The target was UPF0102 protein GX928_00200 from an Oscillospiraceae bacterium.

Target sequence: MSVGKLGEKAACRYLKKCGYSIVEKNYATRFGEVDIIAIYGDFIVFVEVKTRSLNPMTSALSSVDEYKQDRIRKTAMSYLKIKESDKQPRFDVIEVLYDNRKYKVKEHIVNAF

Starting minibinder sequence: VSERVRELIERVRRNPNSPALYEEAKDALLESLEKNASAEAFREVMRLFRELRAIRRRAEAAR

A model of the two together, with the target as the first chain:
């Protein structure tokens, strides 16, 4: 299982513990992909998971560039059209750090973009 | 959104019991994001989509 998949697994465990209901993982269309789709109260939440090592030489950039944001929004709209959901869309970023095969959610940026 | 999409939505407002107009407006609305998927465009499209769904639900409930 890849580092990215293990990071997504950690993010899912975190979200479930926080009371989210996971409804899709790795949802893809011709526009792009969304790592996790979850429901939390009146929100339908589209989550981008960023997994990186605890290497001090690595930049701590946690933002999603504008091109990636656009692709995620297009993918989210495709999902919402199919499900015909009335819930409020929200776009989150979860940063997962890994060290010695331990994966930990470092940050959950609610409404990141 | 384009003037065409606005006109389709207005036709749904005037003809709320037409599933065909609803589907046409919904499809056109989603397609508009293929050209511009900024946060601003997304919010506008979502607002209009919710309006279309509310109209559809109200029409279906009126029996």
């Amino acid at each position: 299982m890849s580092v990215g998949k293990l990071g997504e697994k950690a993010a899912c465990r975190y979200l479930k513990k926080c009371g989210y209901s996971i409804v899709e993982k790795n949802y893809a269309t011709r526009f792009g992909e969304v790592d996790i789709i979850a429901i939390y109260g009146d929100f339908i939440v589209f989550v981008e998971v960023k997994t990186r090592s605890l290497n001090p030489m690595t930049s701590a950039l946690s933002s999603v560039d504008e091109y990636k944001q656009d692709r995620i929004r297009k993918t989210a709209m495709s999902y919402l059209k199919i499900k015909e959901s009335d819930k409020q869309p929200r776009f989150d970023v979860i940063e997962v750090l890994y060290d010695n095969r331990k994966y930990k959610v470092k940050e959950h940026i609610v409404n990141a973009f | 959104v384009s003037e065409r999409v606005r006109e389709l939505i207005e036709r749904v407002r005037r003809n709320p019991n037409s599933p065909a107009l609803y589907e046409e407006a919904k499809d056109a609305l989603l397609e508009s994001l293929e050209k511009n998927a900024s946060a601003e465009a997304f919010r506008e499209v979502m607002r209009l989509f919710r309006e279309l769904r509310a109209i559809r639900r109200r029409a279906e409930a009126a029996r």

All structures and binding outcomes described here were computed predictions, not measurements.

The first design carried A39Y/V45I in binder helix 3, where Ala39 grazed target Arg73 and Val45 rested on target Met77. The pair was predicted to impair binding severely, so the start remained the reference. No reliable complex emerged. Either larger side chain may have crowded the interface.

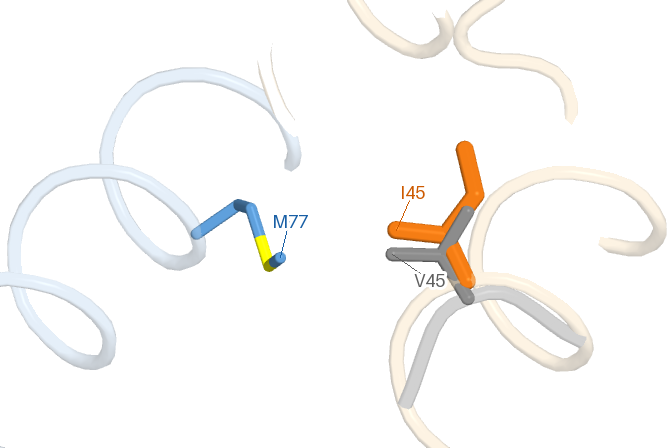
V45I beside target Met77, with the old side chain gray, the new one orange and the target residue blue. Dashes in these pictures mark polar contacts in a single prediction; only those that persist from model to model count as bonds in the text.

K26I/L33E changed helix 2. Binder Lys26 had lain against target Lys81 and formed a salt bridge with target Glu84, while binder Leu33 touched target Met77. This design was predicted to impair binding, and its placement was uncertain. Losing the salt bridge or putting a carboxylate against methionine could each have been costly.

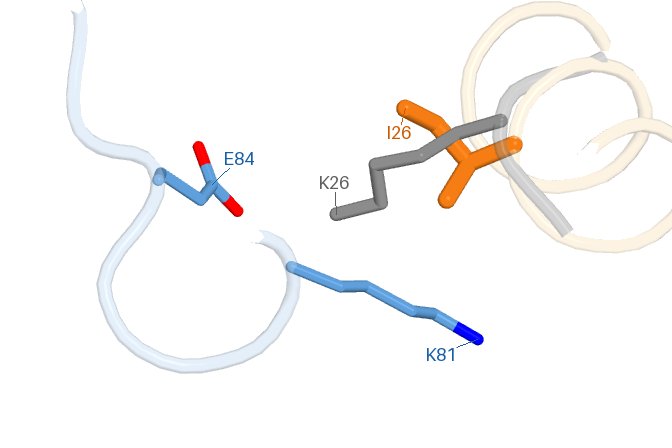
K26I with target Lys81 and Glu84, overlaid on the reference pose.

A39L/R57E replaced the binder alanine near target Arg73 and the helix 3 arginine paired with target Asp86. Binding was predicted to be strongly impaired, with no dependable pose. Glu57 may have repelled its former partner, although added bulk at position 39 was also a suspect.

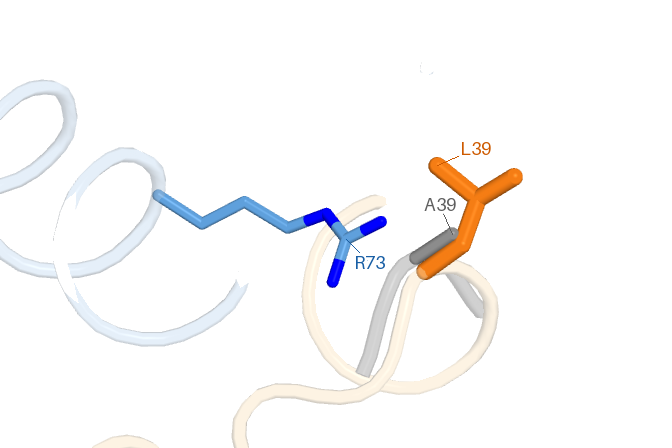
A39L beside target Arg73.

In D27Y/F42R, the old binder Asp27 had formed a salt bridge with target Lys81, and binder Phe42 had nestled among target Arg73, Met77, Pro89 and Phe91. The replacements were predicted to impair binding greatly. The binder could not be placed with confidence, plausibly because arginine brought charge into a largely nonpolar pocket while tyrosine removed an ion pair.

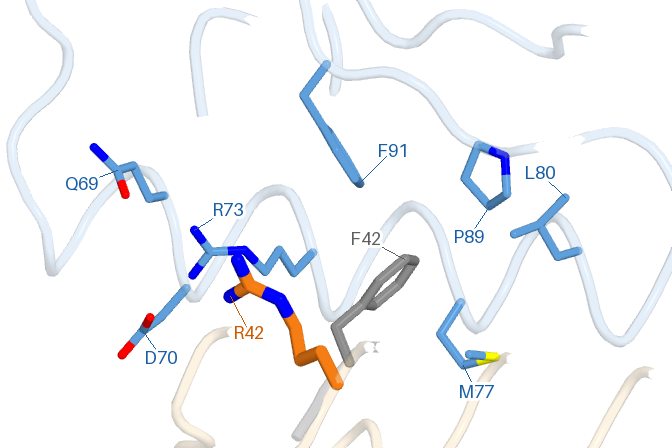
F42R on the reference pose, with target Gln69, Asp70, Arg73, Met77, Leu80, Pro89 and Phe91.

Next came L30N/R50D. Binder Leu30 had contacted target Met77 and Lys81, and binder Arg50 had hydrogen-bonded to target Gln88 and the Lys87 backbone. A large impairment of binding was predicted, without a trustworthy pose. An aspartate near target Asp86 may have been unfavorable, but the two replacements were not separated.

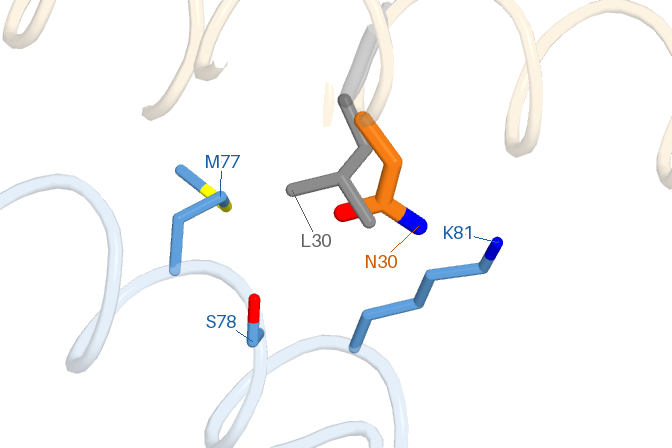
L30N on the reference pose, with target Met77, Ser78 and Lys81.

L33V/A37P altered the binder leucine on target Met77 and a loop alanine that touched target Asp70 and Lys74 and made a backbone hydrogen bond to target Arg73. This was predicted to improve binding, and the design became the reference. Both new residues kept those contacts, though binder Glu34 lost its backbone hydrogen bond to target Lys74. Proline may have stiffened the loop in a suitable shape, but valine could equally have contributed.

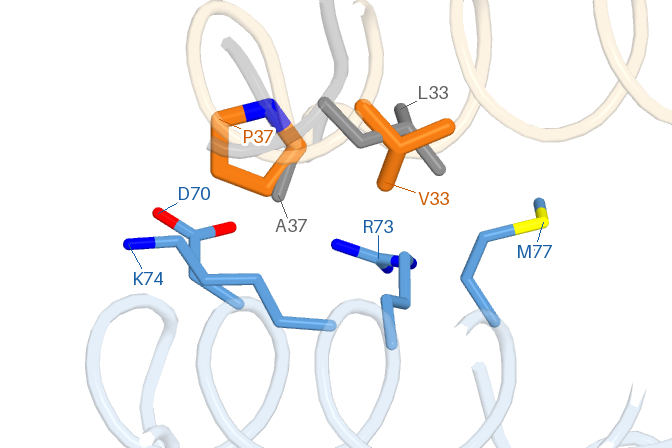
A37P and L33V with target Asp70, Arg73, Lys74 and Met77.

F42Y added a hydroxyl to the binder ring seated among target Arg73, Met77, Pro89 and Phe91. That alone was predicted to impair binding sharply, leaving no convincing complex. The pocket probably lacked either room or a hydrogen-bond partner for the polar group.

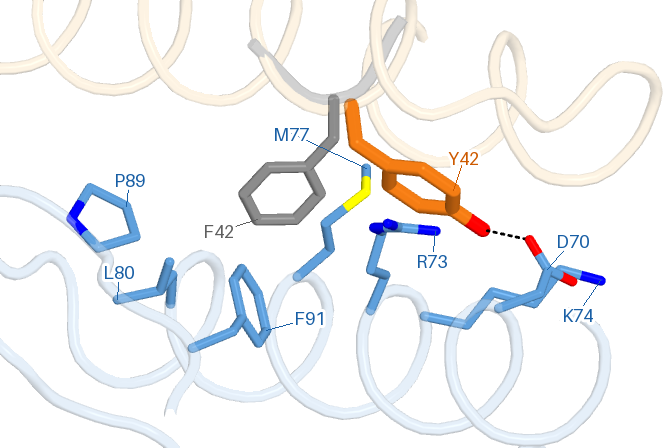
F42Y with target Asp70, Arg73, Lys74, Met77, Leu80, Pro89 and Phe91.

R50M exchanged the helix 3 arginine that hydrogen-bonded to target Gln88. Predicted binding was essentially unchanged, and the reference kept arginine. Methionine lay against target Asp86 and Lys87, suggesting that packing could stand in for the hydrogen bond.

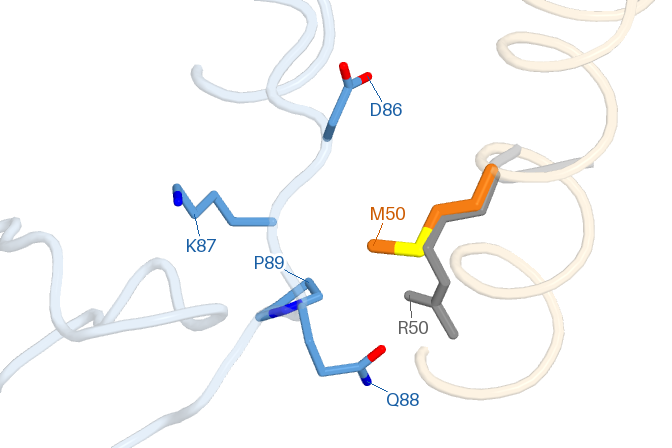
R50M with target Asp86, Lys87, Gln88 and Pro89.

A41N changed a helix 3 residue with no persistent target contact. It was predicted to improve binding substantially and was carried forward. Asn41 made no lasting contact either, but binder Lys26 gained packing against target Lys81, and binder Leu30 against target Phe31 and Ser78, while binder Met46 left target Met77. The effect seemed indirect, and the contacts did not reveal its cause.

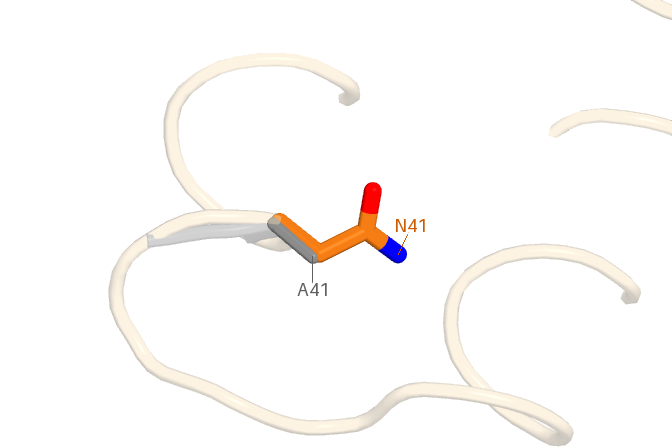
A41N, with no target residue near enough to draw.

K26W/F42Q replaced the binder lysine beside target Lys81 and Glu84, along with the phenylalanine then surrounded by target Arg73, Ala76, Met77, Pro89 and Phe91. The design was predicted to impair binding heavily and gave no credible pose. Glutamine fitted the pattern of polar groups suiting this pocket poorly, though tryptophan also sacrificed a salt bridge.

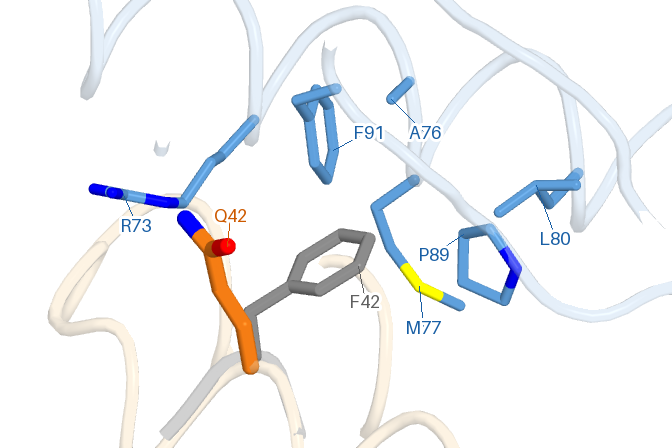
F42Q on the reference pose, with target Arg73, Ala76, Met77, Leu80, Pro89 and Phe91.

P37L/A39F involved the binder's loop proline, which met target Asp70, Arg73 and Lys74, and the alanine just reaching target Arg73. Binding was predicted to be severely impaired, and the arrangement was unresolved. The loop may have lost rigidity, or a large residue at position 39 may have been hard to accommodate.

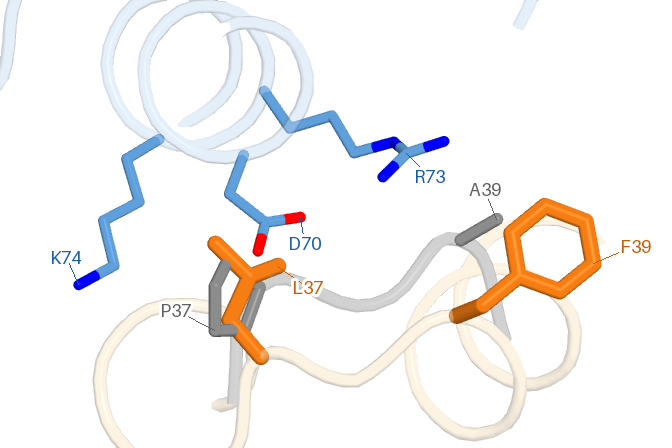
P37L and A39F with target Asp70, Arg73 and Lys74.

E23R/L29I lay in helix 2, where Glu23 sat near the similarly charged target Glu84 and binder Leu29 brushed target Met77. Together they were predicted to impair binding markedly. Arginine only skimmed target Glu84, and isoleucine had no stable contact. Target Met77 gained binder Met46 but lost binder Val45 and Phe49, and the latter also left target Glu84. The branched isoleucine may have disturbed helix packing, while the charge reversal earned no salt bridge.

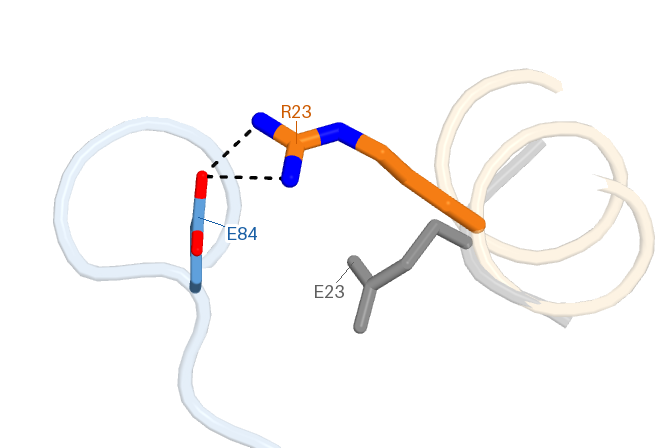
E23R with target Glu84, the old binder overlaid on the new pose.

In S38E/F49L, the binder's loop serine had lightly touched target Arg73, and its helix 3 phenylalanine had spanned target Met77, Leu80, Lys81 and Glu84. The prediction was greatly impaired binding. Glutamate merely grazed target Asp70 and Arg73, and leucine hardly reached target Met77. Binder Tyr22 lost its hydrogen bond to target Glu84, and binder Leu30 withdrew from target Phe31 and Ser78. Losing the broad aromatic surface was a likely contributor.

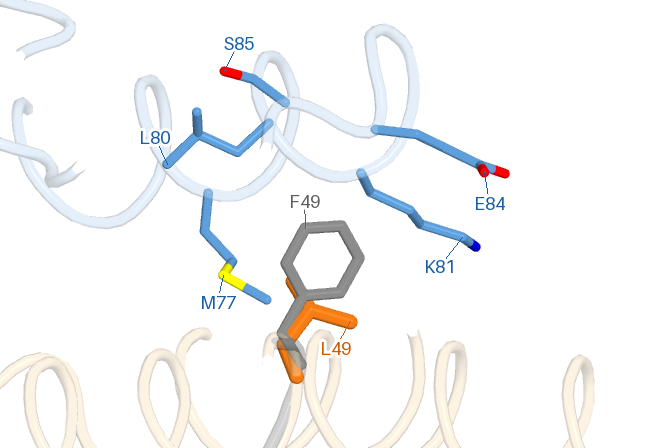
F49L with target Met77, Leu80, Lys81, Glu84 and Ser85.

E23R/R57F changed the binder glutamate near target Glu84 and the arginine paired with target Asp86. It was predicted to impair binding strongly. Neither new residue held a target contact, and the binder shifted. Its Tyr22 moved from target Glu84 to Asp86, and its Lys26 traded target Lys81 and Glu84 for the Ser85 backbone. Removing Arg57 may have released an anchor, although E23R could also have been responsible.

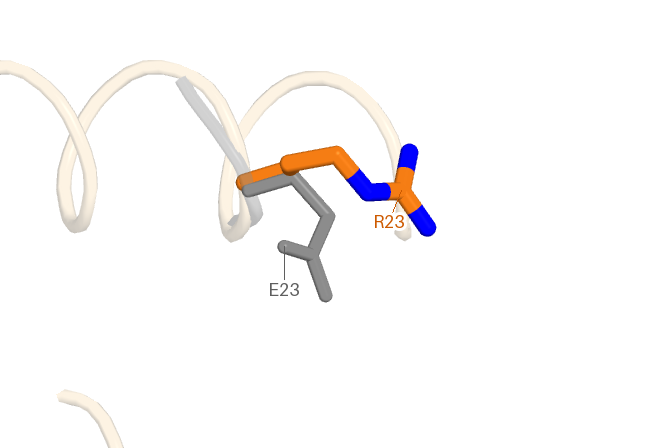
E23R, the old binder overlaid on the new pose, with no target residue in drawing range.

P19D/F49Y replaced a helix 2 proline lacking regular target contact and the binder ring lying across target Met77, Leu80, Lys81 and Glu84. The pair was predicted to improve binding and entered the reference. Tyrosine stayed on target Met77 and hydrogen-bonded to the backbone of target Leu80 and Ser85. Packing against target Asp86 passed from binder Arg53 to Arg57. The new hydrogen bonds offered a plausible explanation, though binder Asp19, still without a steady partner, might have helped through its helix.

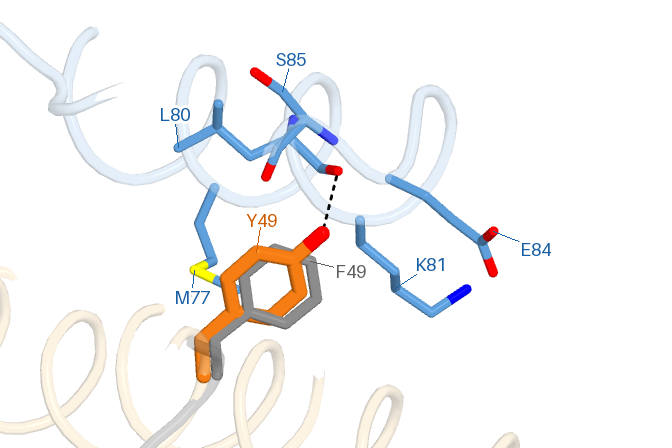
F49Y with target Met77, Leu80, Lys81, Glu84 and Ser85.

Y22W/Y49I exchanged two binder tyrosines. The first had touched and hydrogen-bonded to target Glu84, and the second had linked target Met77 with the Leu80 and Ser85 backbone. This design was predicted to impair binding considerably. Tryptophan found no consistent partner, and isoleucine retained only target Met77. Neighboring contacts rearranged, with binder Arg53 giving up its salt bridge to target Glu84 and reaching the Ser85 backbone. The missing hydroxyls and the lost ring at position 49 probably mattered.

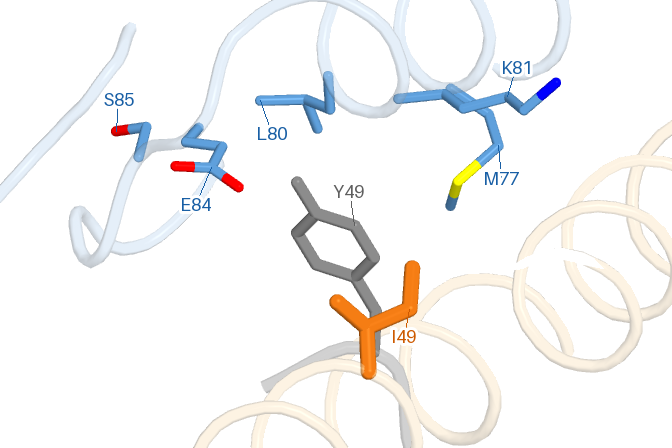
Y49I with target Met77, Leu80, Lys81, Glu84 and Ser85.

L30D replaced the helix 2 leucine touching target Phe31, Met77, Ser78 and Lys81. It was predicted to leave binding about the same, so leucine stayed. Aspartate still met target Met77 and Lys81 and formed a salt bridge with the latter, which may have offset the reduced packing.

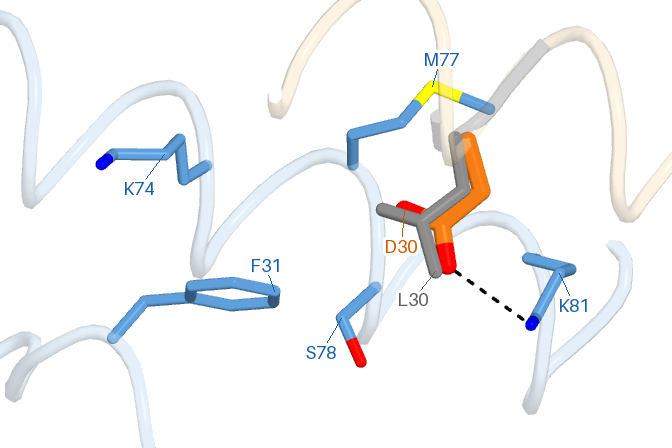
L30D with target Phe31, Lys74, Met77, Ser78 and Lys81.

The best design overall carried P19D/L33V/A37P/A41N/F49Y. It was predicted to bind far better than the start, with a confidently modelled interface.

Final sequence: VSERVRELIERVRRNPNSDALYEEAKDALLESVEKNPSAENFREVMRLYRELRAIRRRAEAAR

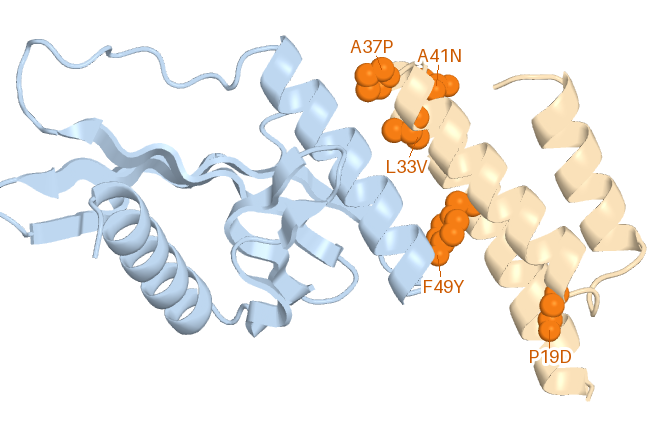
The final complex, with the target pale blue, the binder pale orange and side chains differing from the start as orange spheres.

The predictions favored a binder that covered target Met77 with nonpolar side chains, including Val33, Val45 and two aromatic rings. Position 42 needed phenylalanine against target Pro89 and Phe91, and even tyrosine fared poorly. Position 49 did best with tyrosine reaching the target backbone, whereas designs with leucine or isoleucine there fell well behind. Asn41 was the only gain isolated by a single replacement, while Pro37 and Asp19 each arrived as half of a favorable pair.

Around that core, the favored design matched the target's polar groups: binder Tyr22, Lys26, Arg53 and Arg57 faced target Glu84 and Asp86, while binder Asp27 and Glu34 paired with target Lys81 and Arg30. Binder position 30 tolerated aspartate, and position 50 methionine. The predictions argued most directly against polar groups at binder position 42. On the weaker evidence of paired replacements, they also discouraged bulk at 39, glutamate at 33, arginine at 23, and giving up Lys26 or Arg57.